Engineer: The target is an mRNA interferase from the Terrabacteria group.

Target sequence: MTTAWTTSPLSCGVTDWQGCQRGEVWQVQFNPSLRSEGKDEHPAVILSIDQLNRSRMPLTTIIPFTSAVPRYEGMLNVRVEPDASNGLTKISWAQPHMIRAVNRELRLVRRRGALAEADFARIQEAVRDVLGL

Starting minibinder: SSPKDRFLSLLSGFVSKYKAGNKEEARALLAEARAAAPEVDTEDAETIAATIFTILFLDDDDEDDELKKEFLEFMDSI

Folding the sequences together gives this model.
């Protein structure tokens, strides 16, 4: 992986969707139609490995975050603290059961940061528990 | 059943054989999925394949897995 994609200074919102990498947090458009009125944009983490993210297939697989406080934390709601490096602005919960393949060109709005390895690993374990069973 | 259902069934079979270590059977199922893909709506085929790839290959520490490379080539073909 080249560092050029991850060296955007000060985590400015780089919109080069071709440079999205595993473990990055992106603002993602979830509107049912790309021409829908109103915004349905949320942060999400790039789950897929970079071999897919750089492939000719235009899809990248993501796990969305919610800031709505869940009833229970666990494999369906993985807590992540906000941090300048990850670009989350409030306590957020990754929801592995909401995994989704998205067209990276059409739906990745801007890069917000990257998860710390420990936080990403917890999400990966939750994915294995929810979907790998 | 629909072409989409058959495509999903073939790839689900690939996952099962891959996890069991049955490489030749996994390859055969992948070849069938490749042959079936033109009958499936492109967006559906891509979504199914990308999701299965992501789940099956969550870690990138398996450096030279032949079936991983074959699945990537399959995805480029559809």
């Amino acid at each position: 992986m080249t560092t050029a994609w991850t060296t955007s200074p000060l985590s400015c919102g780089v919109t080069d969707w071709q440079g999205c990498q595993r473990g990055e947090v992106w603002q993602v458009q979830f509107n049912p139609s790309l021409r829908s009125e109103g915004k349905d944009e949320h942060p999400a983490v790039i789950l897929s490995i970079d071999q897919l993210n750089r492939s000719r297939m235009p899809l990248t697989t993501i796990i969305p975050f919610t800031s709505a406080v869940p009833r229970y934390e666990g494999m369906l709601n993985v807590r992540v603290e906000p941090d300048a490096s990850n670009g989350l602005t409030k306590i957020s919960w990754a929801q592995p059961h909401m995994i989704r393949a998205v067209n990276r060109e059409l739906r990745l709005v801007r890069r917000r940061g990257a998860l710390a390895e420990a936080d990403f690993a917890r999400i990966q374990e939750a994915v294995r528990d929810v979907l790998g069973l | 059943s629909s072409p989409k259902d058959r495509f999903l069934s073939l790839l689900s079979g690939f996952v099962s054989k891959y996890k069991a270590g049955n490489k030749e059977e996994a390859r055969a199922l992948l070849a069938e999925a490749r042959a079936a893909a033109p009958e499936v709506d492109t967006e559906d085929a891509e979504t199914i394949a990308a999701t299965i790839f992501t789940i099956l290959f969550l870690d990138d520490d398996d450096e030279d897995d032949e079936l991983k490379k074959e699945f990537l080539e399959f995805m480029d073909s559809i």

Analyst: All structures and binding effects here are computed predictions, not experimental findings.

Engineer: Should I worry that M75K might wreck binding?

Analyst: Yes, predicted binding is far worse. M75, in the binder's fourth helix, rests against target L52 and M57. With lysine, no reliable complex emerges, probably because a charge is costly to bury between those hydrophobic side chains.

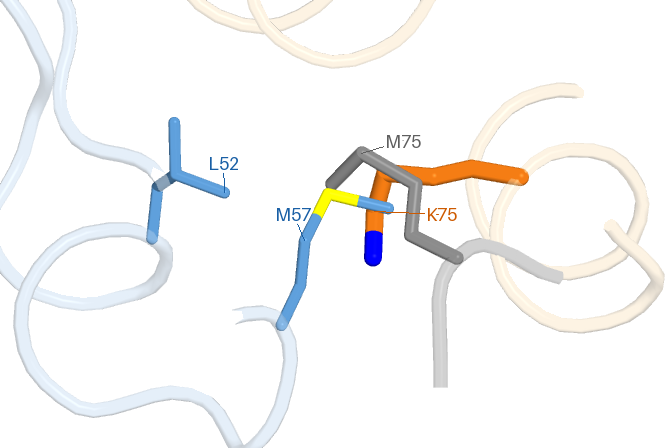
M75K beside target L52 and M57, with the old side chain gray, the new one orange and target residues blue. Throughout, dashed lines are the polar contacts of just the one model drawn; the text follows the consensus of the predictions, so the two can differ.

Engineer: Does E46R/A49V/L58V/M75K improve binding, or is it a liability?

Analyst: It's a major predicted liability, with no dependable pose. Valine shortens the binder's loop residue L58, which lies against target L47, V127 and R128, and position 46 reverses charge beside target M57, P58 and L59. But M75K is damaging alone, so the others can't be judged.

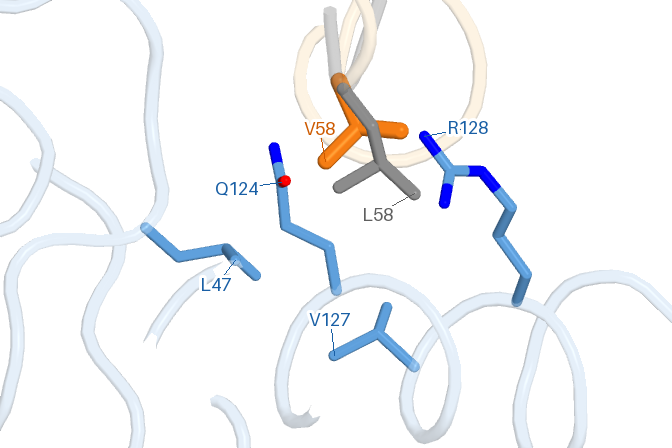
L58V laid onto the incumbent's pose, near target L47, Q124, V127 and R128.

Engineer: Does E46I/F53I/L58I/M75I compromise recognition of the target?

Analyst: Yes, severely in the prediction, which leaves the binder's placement uncertain. Binder F53, in the third helix, loses the ring that covers target I49 and L52. Isoleucine is hydrophobic but branches near the backbone, so shape may matter, though no single mutation can be blamed.

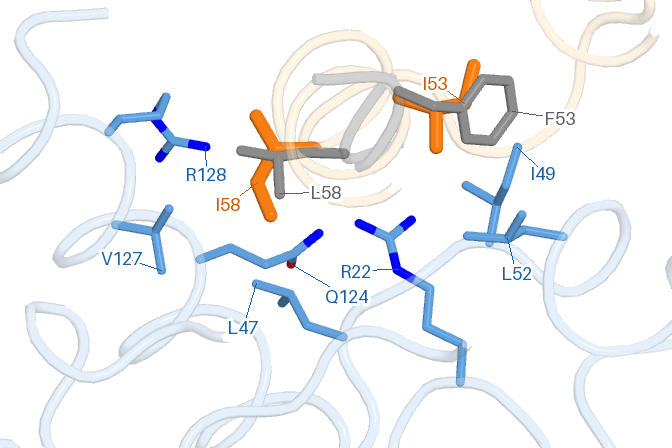
L58I and F53I with target L47, I49, L52, V127 and R128.

Engineer: Is the D76Q version a better binder than the incumbent?

Analyst: Yes, it's predicted to be better, and becomes the incumbent. This fourth-helix position keeps its packing and backbone hydrogen bond with target R56, and now also touches target S55. The longer, neutral side chain may fit that loop better, although binder M75 and I78 lose contact with target M57.

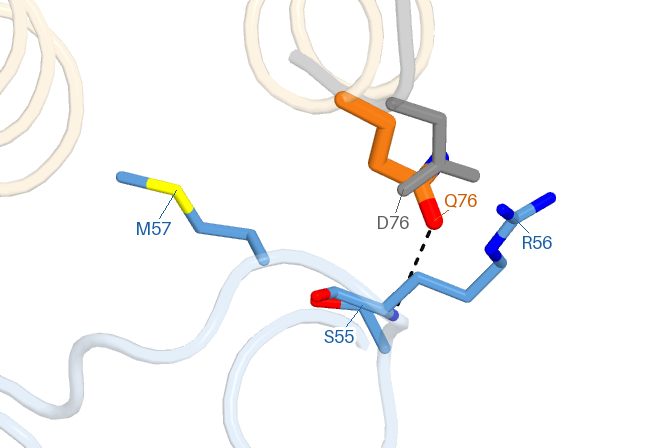
D76Q beside target S55, R56 and M57.

Engineer: How does F57N affect the thermodynamic favourability of binding?

Analyst: The computed favourability drops sharply. Binder F57, in the loop after the third helix, only grazes target I49. Asparagine sits closer against it, and binder E63 gains a salt bridge to target R54. However, binder D59 loses its bridge to target R22, and binder L58 leaves target R128. The ring may help organise the loop.

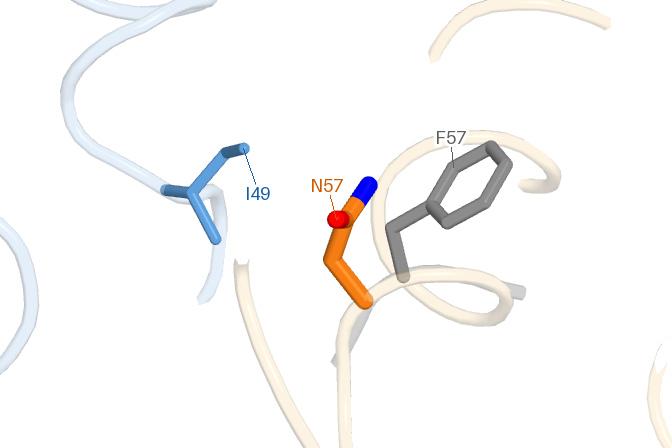
F57N beside target I49.

Engineer: Is binding better after K19H/I55V/K68F/M75N, or not?

Analyst: Not. It's predicted to be much worse, with no settled pose. Valine trims binder I55, which nestles against target I99, L131 and L133, while asparagine puts a polar group by target L52. Either could weaken hydrophobic packing. Binder K19 and K68 make only marginal contact beforehand.

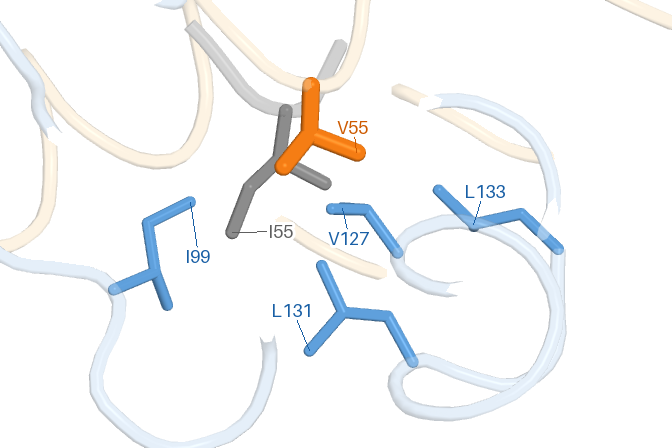
I55V with target I99, V127, L131 and L133.

Engineer: Could K19W/T47K/D59Q/K68Y wreck binding?

Analyst: Yes, binding is predicted to worsen greatly, and no convincing complex forms. Binder D59 gives up the charge that pairs with target R22 and R128, while three lightly contacting positions gain bulk. Crowding is plausible, but the effects can't be separated.

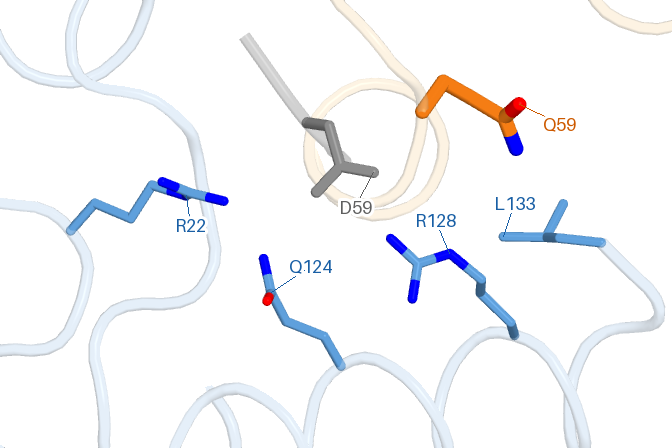
D59Q laid onto the incumbent's pose, near target R22, Q124 and R128.

Engineer: Is E46D an improvement or a liability?

Analyst: A predicted liability. Binder E46, in the third helix, lies along target M57 and L59, whereas aspartate touches only M57. Binder M75 regains target M57, but binder D59 loses its salt bridge to target R22. The shorter acid may hold its charge awkwardly close to this hydrophobic patch.

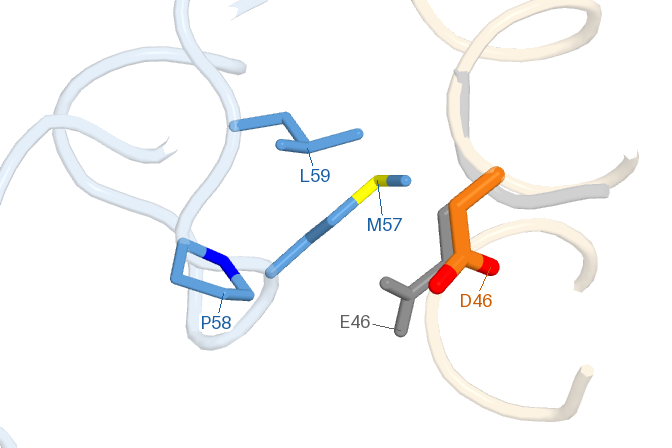
E46D beside target M57, P58 and L59.

Engineer: Does A31S/E46G/D59N/L72F compromise recognition?

Analyst: No, predicted recognition improves, and this becomes the incumbent, retaining D76Q. Binder N59 replaces salt bridges with hydrogen bonds to target R22 and Q124. Binder F72 meets target Q51 and S55, where leucine met Q51 and L52. Binder G46 scarcely touches the target, so packing there appears dispensable, and S31 makes no lasting contact.

Elsewhere, binder K19 engages target G132 and L133, and binder T47 settles against target L59. Binder L58 leaves target V127, and Q76 loses its hydrogen bond to target R56. The credit belongs to the whole set.

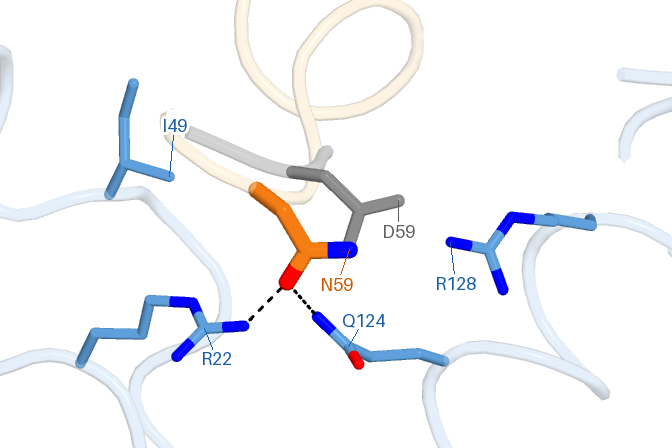
D59N with target R22, I49, Q124 and R128.

Engineer: Does the L58Y mutant bind better than the incumbent?

Analyst: No, it's predicted to be far poorer. Binder L58 fits against target L47 and R128, and its backbone hydrogen-bonds to target R22 and Q124. Tyrosine keeps only the R22 bond, and neighbouring N59 loses both its hydrogen bonds. The ring is probably too large for the site.

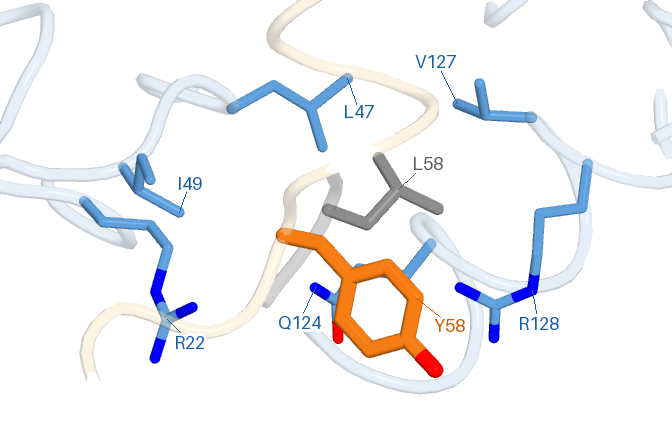
L58Y with target R22, L47, Q124 and R128.

Engineer: What does F72Q do to the favourability of binding?

Analyst: It falls steeply in the prediction, with no trustworthy pose. In the fourth helix, binder F72 lies against target Q51 and S55. Those are polar, yet a flexible amide seems a poor substitute for a broad nonpolar surface.

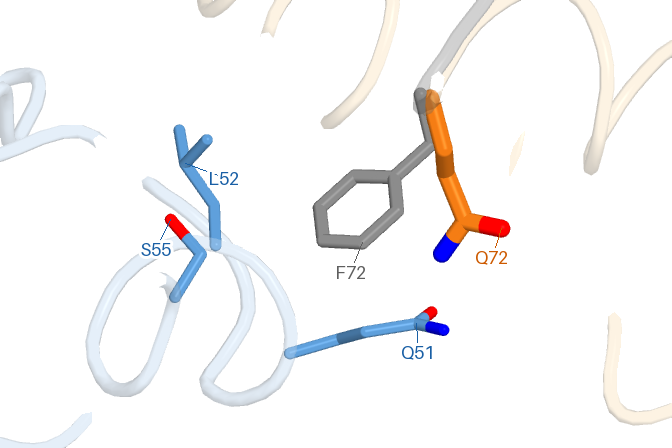
F72Q beside target Q51, L52 and S55.

Engineer: Is binding better after A50K?

Analyst: No, it's predicted to be far worse, and the binder finds no definite placement. Binder A50, in the third helix, sits against target L59 while its backbone hydrogen-bonds to target T61. So close an approach likely leaves no room for a long, charged side chain.

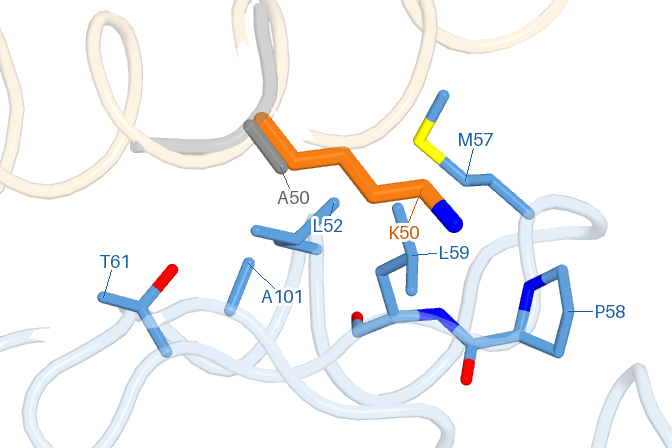
A50K laid onto the incumbent's pose, near target L52, L59, T61 and A101.

Engineer: Should I be worried about L58I?

Analyst: Yes, predicted binding worsens greatly. Isoleucine still touches target L47 and R128 and adds V127, but loses the backbone hydrogen bond to target Q124. Binder N59 switches from target R22 and Q124 to R128. Branching near the backbone may distort the loop's hydrogen bonding despite ample packing.

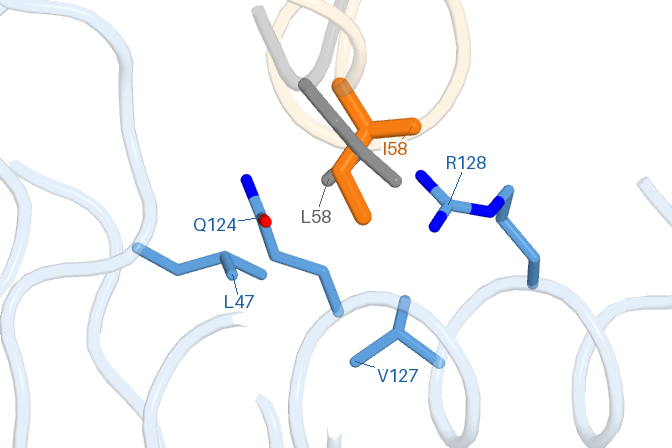
L58I with target L47, Q124, V127 and R128.

Engineer: Does K19F/I55L/F57K/F72P help or hurt?

Analyst: It hurts badly in the prediction, leaving no credible pose. The binder replaces the lysine that bonds to target G132's backbone, reshapes position 55 against target L131 and L133, and loses two rings. Proline could also disrupt the fourth helix. Any of these might contribute.

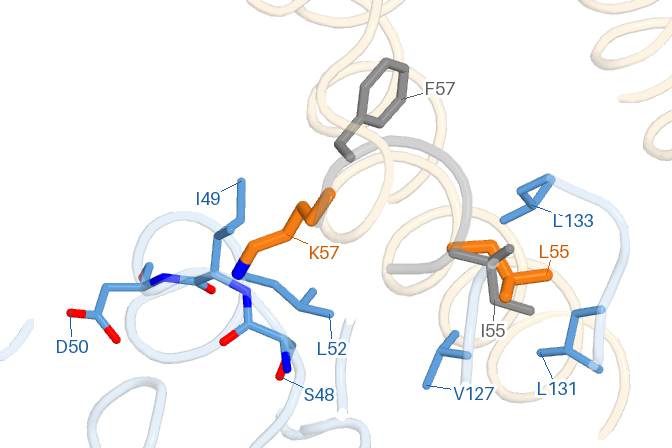
I55L and F57K laid onto the incumbent's pose, near target I49, L131 and L133.

Engineer: Does F72T compromise recognition?

Analyst: Yes, predicted recognition suffers heavily. Threonine only brushes target Q51 and loses S55. The binder appears to shift: its T42 reaches target W5, while its K19, I55 and L58 lose contacts with target G132, L133 and R22, respectively. As with glutamine, this suggests a large hydrophobic residue here steadies the interface.

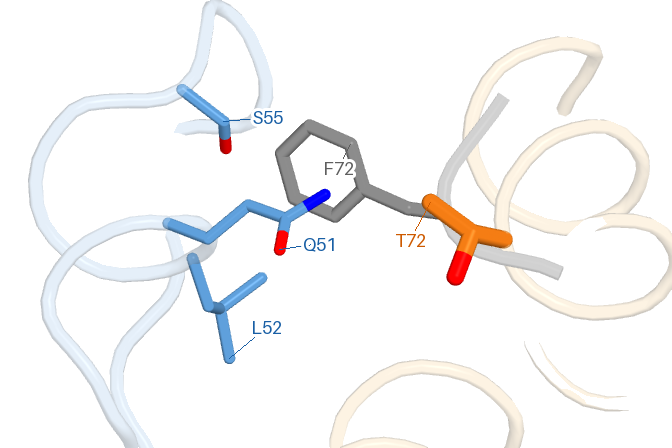
F72T beside target Q51, L52 and S55.

Engineer: Is F53L/L58N/N59D/F72S a better binder than the incumbent?

Analyst: No, it's predicted to be much poorer, with no clear binding mode. The binder loses rings facing target I49 and Q51, and turns polar beside target L47. Lost hydrophobic surface is the likely cause. N59D merely restores the starting residue, and its own effect is unknown.

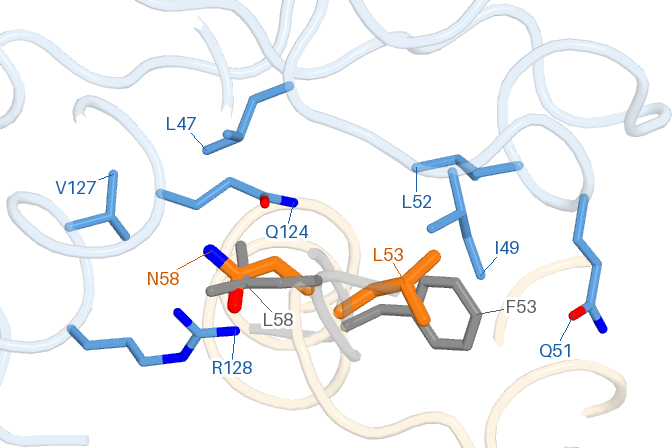
L58N and F53L laid onto the incumbent's pose, near target L47, I49, L52 and R128.

Engineer: How does K19R/F57L/L58F/M75Q affect the favourability of binding?

Analyst: The computed favourability plunges, and the pose is unresolved. Phenylalanine at binder position 58 may crowd the site by target L47, as tyrosine seems to, and glutamine brings polarity to target M57. None of the mutations is isolated.

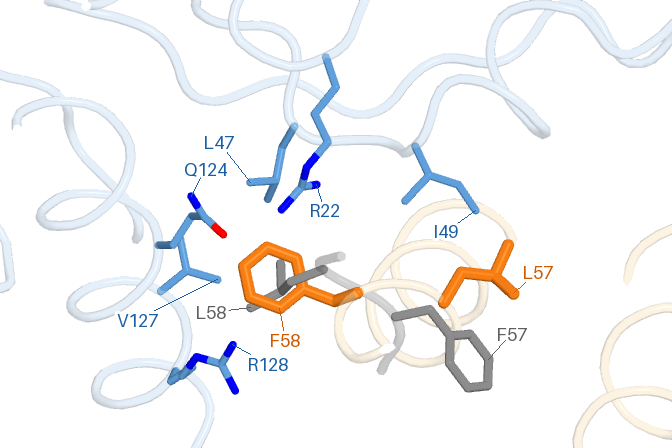
L58F and F57L with target R22, L47, I49 and R128.

Engineer: Is binding better after L56K/F57R/D60N/M75F, or not?

Analyst: Not. Predicted binding is far worse, without a reliable pose. The binder gains positive charge around a loop facing target arginines, loses the acid lying against target I49, and puts a rigid ring by target M57. Binder L56 has no persistent target contact, so replacing it might instead disturb the fold.

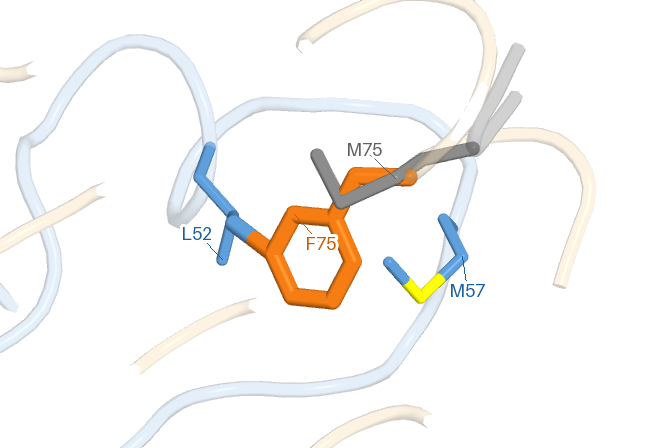
M75F beside target L52 and M57.

Engineer: Which design is best overall?

Analyst: The one carrying A31S/E46G/D59N/L72F/D76Q. It's predicted to bind far better than the start, with a confidently modelled interface.

Its sequence: SSPKDRFLSLLSGFVSKYKAGNKEEARALLSEARAAAPEVDTEDAGTIAATIFTILFLNDDDEDDELKKEFFEFMQSI

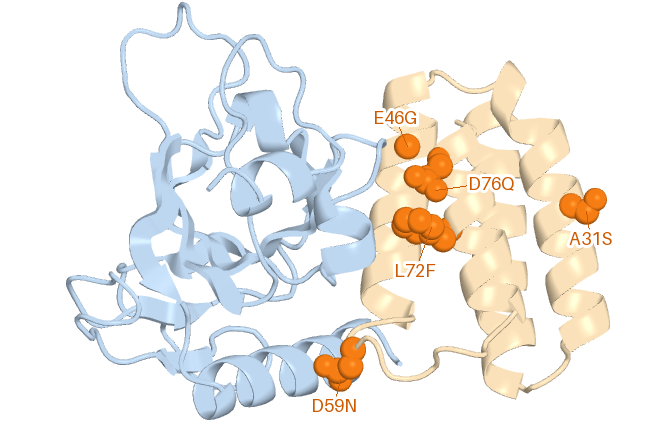
The final complex, with the target pale blue, the binder pale orange and side chains that differ from the start as orange spheres.

Engineer: What does this target want from a binder?

Analyst: The predictions favour a closely fitted, largely hydrophobic third helix: small A50 against target L59, F53 over target I49 and L52, T54 hydrogen-bonded to target T61, and I55 against target I99, L131 and L133. Of these, only A50 is probed alone.

In the binder's loop, they favour F57, leucine specifically at 58, and a hydrogen-bonding residue such as N59 facing target R22 and Q124. In the fourth helix, they favour a large hydrophobic residue at 72 by target Q51, methionine at 75 by target M57, and glutamine over aspartate at 76.

They argue against lysine at binder positions 50 and 75, aspartate at 46, polar replacements at 57 and 72, and isoleucine or aromatic rings at 58.